The starting design is a nanobody modelled against the strands and loops of the RNA chaperone Hfq from Enterococcus.

Target sequence: MENRTTERQKAFRPKRPVKRMPNQRELLERKKGQLVKVAFLDGKMVTGTLLEIGKYECLLAVKEKEQPVIVYKHAIKYLY

Starting nanobody: EVQLVESGGGLVQAGGSLRLSCVASGITISRRSMAWYRQPPGNERDWVATISQNIAFYADSVKGRFTVSRDNAKNTLYLQMNSLEPEDTATYYCWDERNMIWGQGTLVTVSS

Co-folded model of the target and the binder:
């Protein structure tokens, strides 16, 4: 939208436009198509390519698996 | 030895279509995750699409325009690219998830 948007960017701060920290979904979206390491709460780890991000789960392409692996977000300790 | 050989690249006008091929040898592609990546000039390699078993996954930028498929009898992975845009200009690479190998790439140039 090109009306007075450029002037608003210059003026900056008509409201609370402050950029917040990316949430979990946004960080995961940046990793789609990338090789990721998933550490689970039970101590196990999986490495695979992040294919899709659902509300409660992720799908990974894993080297030894013929099908996408479903990884439930609530089981993840961290991912990188 | 496992090899992936891409072909089908070329010069095409915006709005046009191309089909890329990736012929695999030394492996059978029917039972593994295969993918397409692309590297625009001067940029890093970006994910385009993956086919795993019979399910296709796409980067948001190509969804609805590109289709990944495979012909198991020919051991060949395809990427049908429709409604091409100048931003699709890149070298396209085939990727085999299991062996973690790349093909040599095929150049696609989309002119406006």
């Amino acid at each position: 939208m090109e009306n007075r948007t450029t002037e608003r960017q210059k003026a900056f701060r008509p409201k609370r436009p402050v950029k917040r920290m990316p949430n979990q979904r946004e960080l995961l979206e940046r990793k789609k198509g990338q090789l990721v390491k998933v550490a689970f709460l039970d101590g196990k780890m999986v490495t695979g390519t992040l294919l899709e991000i659902g509300k409660y789960e992720c799908l990974l392409a894993v080297k030894e698996k013929e099908q996408p692996v479903i990884v439930y977000k609530h089981a993840i300790k961290y991912l990188y | 030895e496992v090899q992936l050989v891409e072909s089908g690249g070329g010069l095409v006008q915006a709005g046009g279509s191309l089909r890329l091929s990736c012929v695999a040898s030394g492996i059978t592609i029917s039972r593994r995750s295969m993918a397409w990546y692309r590297q625009p000039p001067g940029n890093e390699r970006d994910w385009v699409a993956t086919i795993s078993q019979n399910i296709a996954f796409y980067a948001d930028s190509v969804k609805g325009r590109f289709t990944v498929s495979r012909d198991n009898a020919k051991n060949t992975l395809y990427l049908q690219m429709n409604s091409l845009e100048p931003e699709d200009t890149a070298t396209y690479y085939c990727w085999d998830e299991r062996n973690m190998i790349w093909g040599q790439g095929t150049l696609v140039t989309v002119s406006s």

Numbering runs sequentially along each chain, not by an antibody scheme. In the binder's CDR2, Phe57 rests on target Leu51, Glu52, Leu59 and Pro68. Arg31 in CDR1 forms a salt bridge with target Glu66, Glu97 in CDR3 hydrogen-bonds to target Thr49, and the framework meets target Lys32 and Gly33.

Every structure and effect on binding here comes from computation, not experiment. Mutations are always in the binder and are made on the parent, the best design so far.

## Design 1

Problem: Do Ser52 to Val and Asn54 to Gly help or harm predicted binding?

Solution: Neither, really, so the parent stays. Val52 keeps target Pro68 and adds Gln67, while position 54 has no lasting contact either way. The binder shifts, its Trp47 gaining target Leu51 as its Glu97 leaves target Ala61, perhaps an even trade.

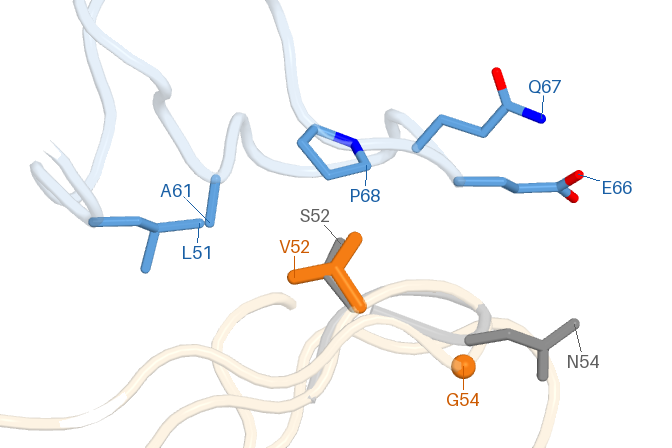
Ser52 to Val and Asn54 to Gly, with old side chains gray, new ones orange, and target residues including Gln67 and Pro68 blue. Only one of the repeated predictions is pictured each time, with dashes for its possible hydrogen bonds; the discussion ignores those that don't recur across predictions.

## Design 2

Problem: With Ser33 to Leu and Ser52 to Gly, is predicted binding stronger or weaker than the parent's?

Solution: Much weaker, and no reliable binding arrangement emerges. In the parent, Ser33 grazes target Ala61 and Ser52 rests on target Pro68. Leucine may crowd the first site, while glycine may remove packing at the second.

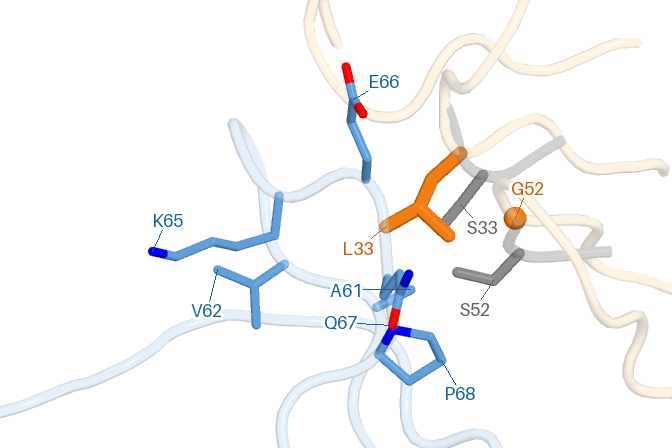
Ser33 to Leu and Ser52 to Gly, with target Ala61 and Pro68.

## Design 3

Problem: Given Ser33 to Ala and Ser52 to Val, would the binder be expected to hold on more firmly?

Solution: Yes, more firmly, and this becomes the parent. Ala33 still grazes target Ala61, and Val52 covers target Gln67 as well as Pro68. The contact changes resemble Design 1's, so they do not explain the better outcome.

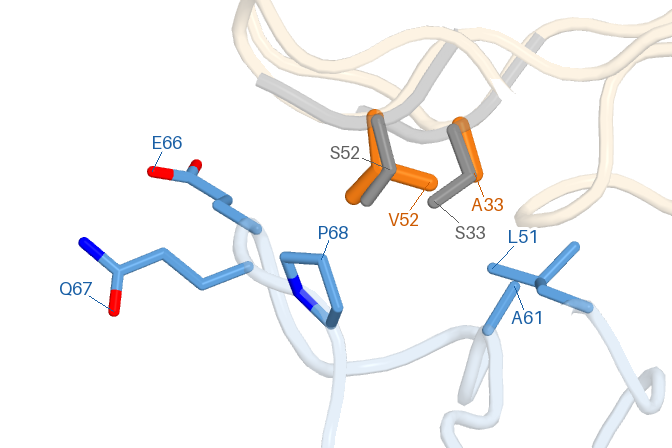
Ser33 to Ala and Ser52 to Val, with target Ala61, Gln67 and Pro68.

## Design 4

Problem: Do Arg31 to Lys and Glu97 to Phe raise, lower or preserve predicted binding?

Solution: They lower it sharply, leaving the binder's placement uncertain. Phenylalanine cannot reproduce Glu97's hydrogen bond to target Thr49, and lysine may not match Arg31's packing against target Glu66.

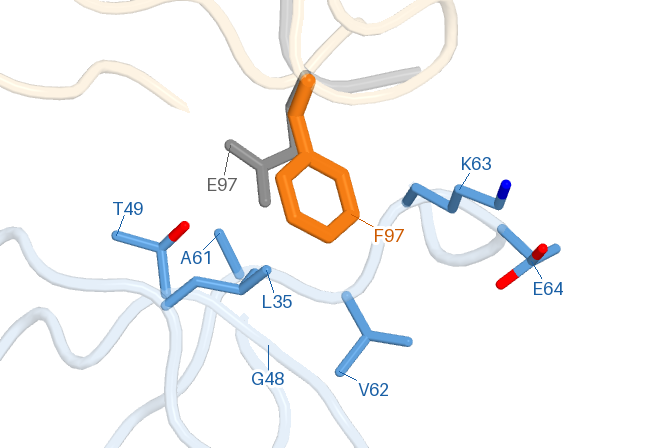
Glu97 to Phe, overlaid on the parent's pose, with target Thr49 and Lys63.

## Design 5

Problem: Comment on whether Arg31 to Phe with Glu97 to Arg favors or disfavors binding.

Solution: The pair strongly disfavors predicted binding. Phe31 nearly loses target Glu66. Arg97 reaches target Leu35 and the Thr47 backbone but gives up the Thr49 hydrogen bond, and its positive charge may sit poorly against target Lys63.

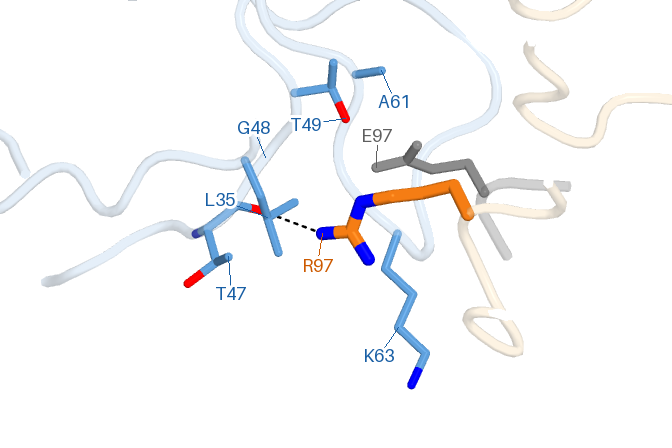
Glu97 to Arg, with target Leu35, Thr47, Thr49 and Lys63.

## Design 6

Problem: Do Arg31 to Gly and Gln53 to Glu help or harm?

Solution: They harm predicted binding. Gly31 only brushes target Glu66, where arginine packs. Glu53 loses the hydrogen bond to target Gln67 and brings negative charge near that same Glu66, probably causing repulsion.

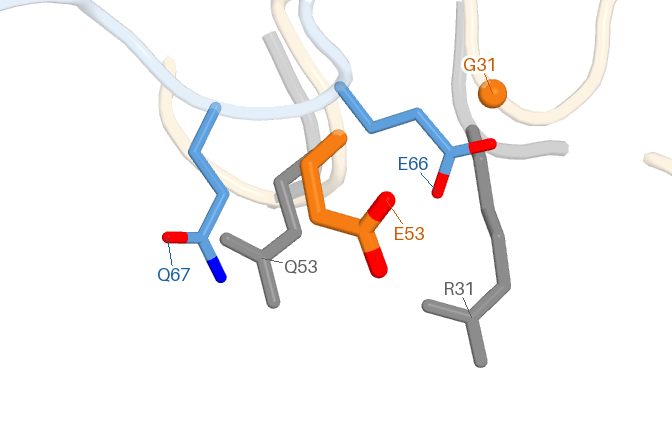
Arg31 to Gly and Gln53 to Glu, with target Glu66 and Gln67.

## Design 7

Problem: Do Val52 to Tyr and Glu97 to Leu make a stronger or weaker binder?

Solution: A far weaker one is predicted, with no dependable pose. Tyrosine may be too large for valine's place against target Gln67 and Pro68, and leucine's side chain cannot hydrogen-bond to target Thr49.

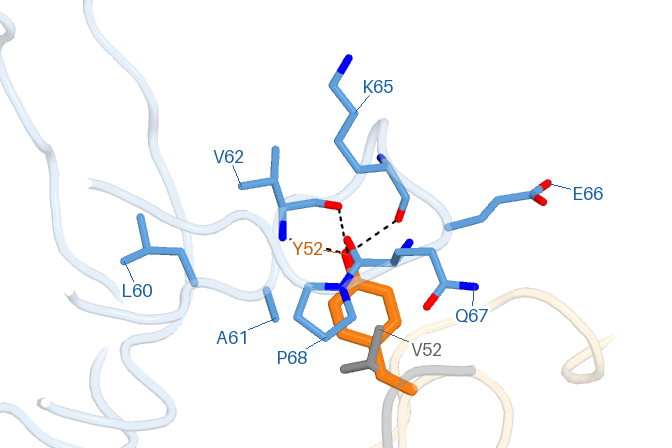
Val52 to Tyr, with target Glu66, Gln67 and Pro68.

## Design 8

Problem: With Arg32 to Glu and Gln53 to Gly, would the modelled grip be firmer?

Solution: Yes, far firmer, and both mutations carry forward. Arg32 has no stable partner, whereas Glu32 packs against target Glu64 and hydrogen-bonds to its backbone. Gly53 trades a hydrogen bond to target Gln67 for a backbone-to-backbone one with target Glu66, which binder Val52 now also touches. A closer fit to this loop seems to outweigh binder Glu97's lost bond to target Thr49.

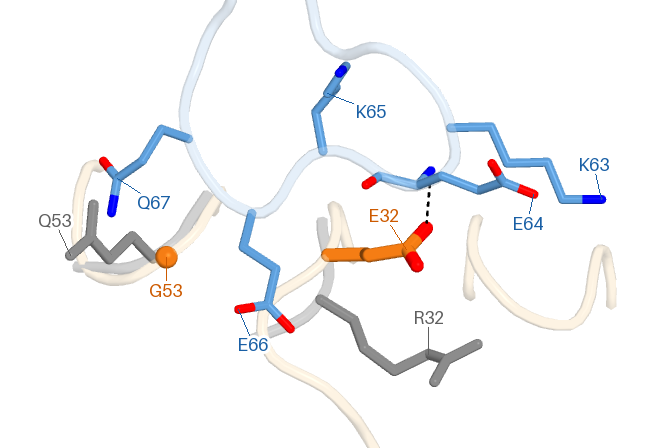
Arg32 to Glu and Gln53 to Gly, with target Glu64, Glu66 and Gln67.

## Design 9

Problem: Indicate whether Ala33 to Val and Gly53 to Lys raise, lower or preserve predicted binding.

Solution: They lower it greatly. Lys53 gains a salt bridge to target Glu66 but loses the backbone bond, while Val33 only skims target Ala61 and Lys65. Binder Arg31 and Glu32 lose their loop contacts, suggesting that charge pairing cannot replace close fit.

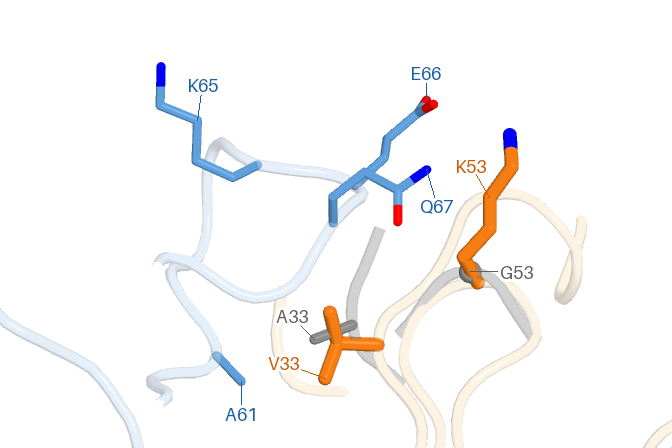
Ala33 to Val and Gly53 to Lys, with target Ala61, Lys65 and Glu66.

## Design 10

Problem: Do Arg31 to Tyr and Ala33 to Thr favor or disfavor predicted binding?

Solution: They heavily disfavor it. Tyr31 and binder Val52 lose target Glu66, and binder Glu32 loses target Glu64. The missing arginine, the branched threonine or both may unseat the loop.

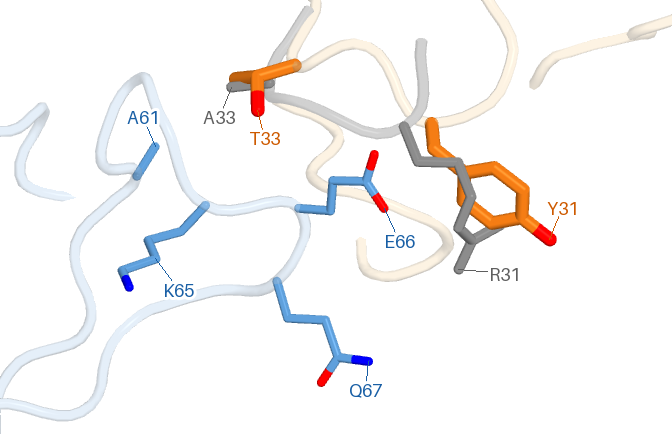
Arg31 to Tyr and Ala33 to Thr, with target Ala61, Lys65 and Glu66.

## Design 11

Problem: Say plainly whether Ala56 to Gly and Glu97 to Gln help or harm.

Solution: They help predicted binding, giving a new parent. Where Glu97 leans on target Lys63, Gln97 hydrogen-bonds to target Thr49 and the Ala61 backbone. An amide can donate hydrogen bonds as well as accept them, which may explain the gain. Position 56 has no lasting contact before or after, but could contribute indirectly.

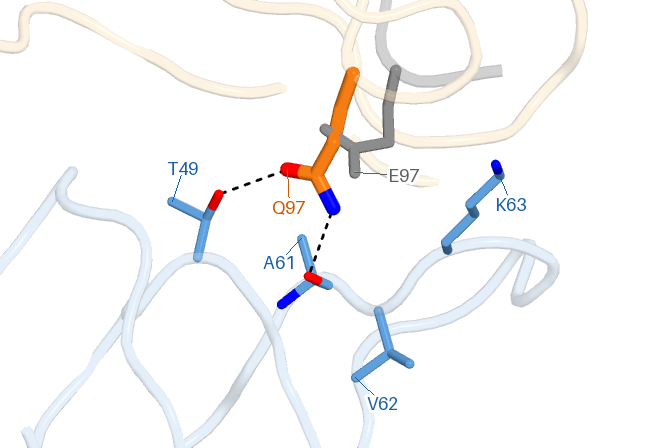
Glu97 to Gln, with target Thr49, Ala61 and Lys63.

## Design 12

Problem: Is the design with Gly53 to Lys and Gln97 to Trp predicted to be stronger or weaker than its parent?

Solution: Much weaker, and it cannot be placed reliably. Lysine may disrupt the backbone pairing with target Glu66, and bulky tryptophan probably cannot mimic glutamine's bonds to target Thr49 and Ala61.

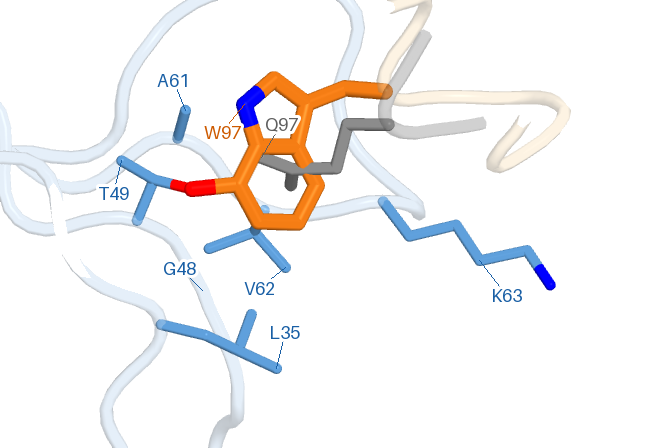
Gln97 to Trp, with target Thr49 and Ala61.

## Design 13

Problem: Would Phe57 to Lys and Arg98 to Asp give a firmer predicted hold?

Solution: No, a far looser one, without a trustworthy pose. Arg98 merely grazes target Lys63, so losing the Phe57 ring from target Leu51, Leu59 and Pro68 is the likelier cause, though it is not tested alone.

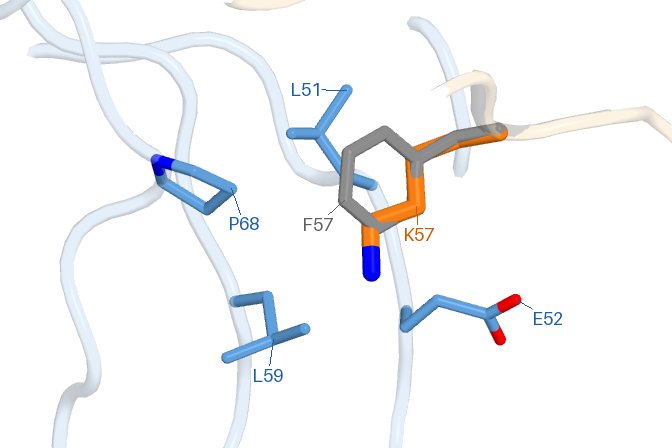
Phe57 to Lys, overlaid on the parent's pose, with target Leu51, Glu52, Leu59 and Pro68.

## Design 14

Problem: Do Ala33 to Val and Val52 to Trp raise, lower or preserve computed binding?

Solution: They lower it steeply. Val33 now packs against target Ala61, and Trp52 retains valine's partners. However, binder Arg31 and Glu32 release target Glu66 and Glu64, as if the added bulk props the surfaces apart.

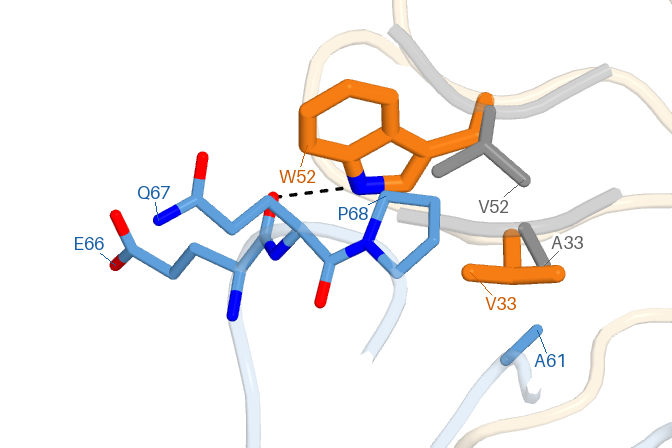
Ala33 to Val and Val52 to Trp, with target Ala61, Glu66, Gln67 and Pro68.

## Design 15

Problem: Comment on whether Glu32 to Arg and Gln97 to Glu favor or disfavor binding.

Solution: These reversions strongly disfavor predicted binding. The binder shifts, Arg32 loses target Glu64, and Glu97 keeps target Thr49 but not the Ala61 backbone bond. This suggests that hydrogen bonds to the target's backbone matter.

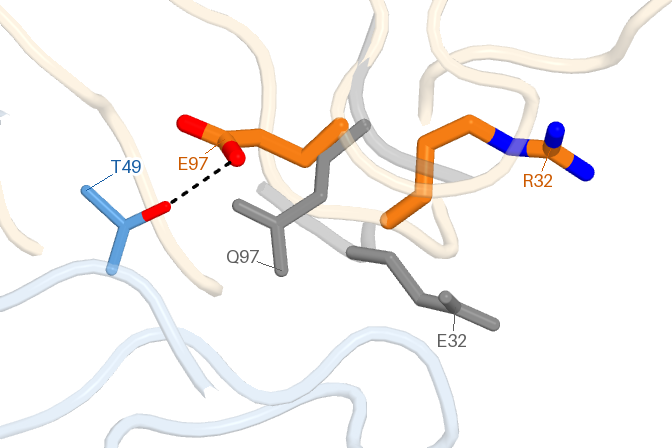
Glu32 to Arg and Gln97 to Glu, with target Thr49.

## Design 16

Problem: Do Glu32 to Tyr and Arg98 to Thr help or harm predicted binding?

Solution: Neither, really, and the parent is kept. Tyr32 lies against target Glu64, Lys65 and Glu66, apparently making up in packing for the lost hydrogen bond. Thr98, like arginine, only brushes target Lys63.

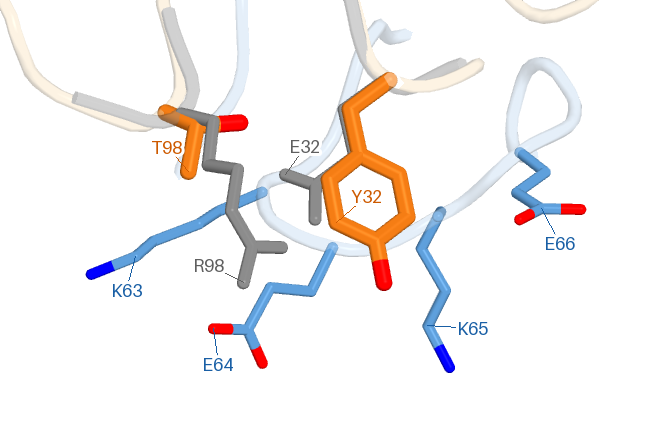
Glu32 to Tyr and Arg98 to Thr, with target Lys63 through Glu66.

## Design 17

Problem: With Phe57 to Ser and Gln97 to Phe, is expected binding stronger or weaker?

Solution: Far weaker, with no convincing placement. Serine is probably too small and polar to cover target Leu51, Leu59 and Pro68, and phenylalanine lacks glutamine's hydrogen-bonding groups.

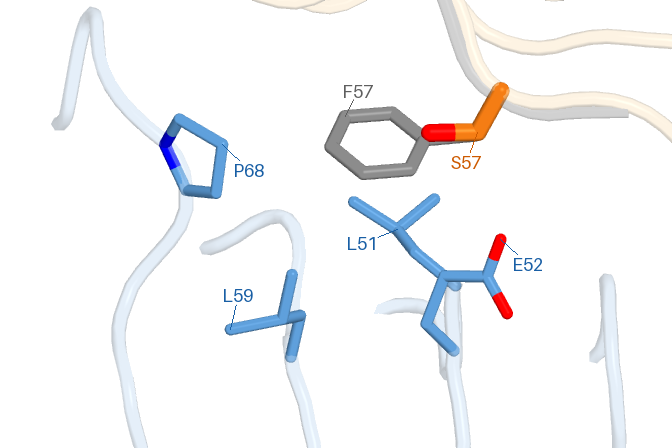
Phe57 to Ser, overlaid on the parent's pose, with target Leu51, Glu52, Leu59 and Pro68.

## What this target wants

Design 11 is the best overall, predicted to bind far better than the start. It carries Arg32 to Glu, Ser33 to Ala, Ser52 to Val, Gln53 to Gly, Ala56 to Gly and Glu97 to Gln.

Final nanobody: EVQLVESGGGLVQAGGSLRLSCVASGITISREAMAWYRQPPGNERDWVATIVGNIGFYADSVKGRFTVSRDNAKNTLYLQMNSLEPEDTATYYCWDQRNMIWGQGTLVTVSS

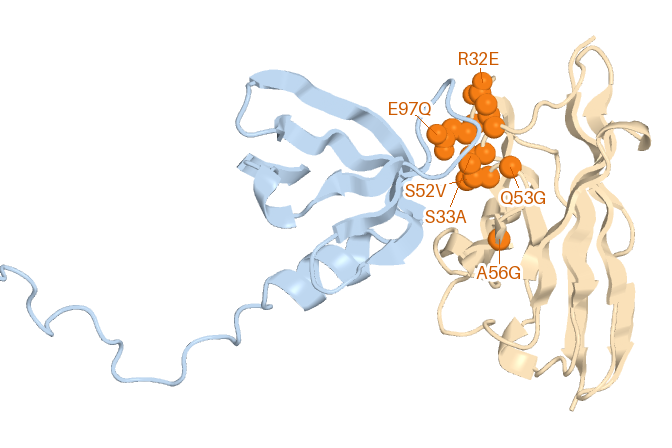
The final complex, with the target pale blue, the binder pale orange and side chains that differ from the start as orange spheres.

Because mutations come in pairs, preferences at single positions are inferences. The predictions favor a binder that hugs the target loop from Glu64 to Pro68. On the binder, that means Arg31, a loop-contacting Glu or Tyr at 32, small Ala33, compact Val52, and Gly53 for backbone pairing. They also favor aromatic Phe57 over the target's hydrophobic Leu51, Leu59 and Pro68, and the Gln97 amide beside target Thr49 and Ala61. The unchanged framework residues Tyr37, Trp47 and Asp60 meet the target around Lys32 and Gly33.

The predictions argue against replacing binder Arg31 or Phe57, adding bulk at 33 or 52, putting charge at 53, or placing arginine or hydrophobic side chains at 97.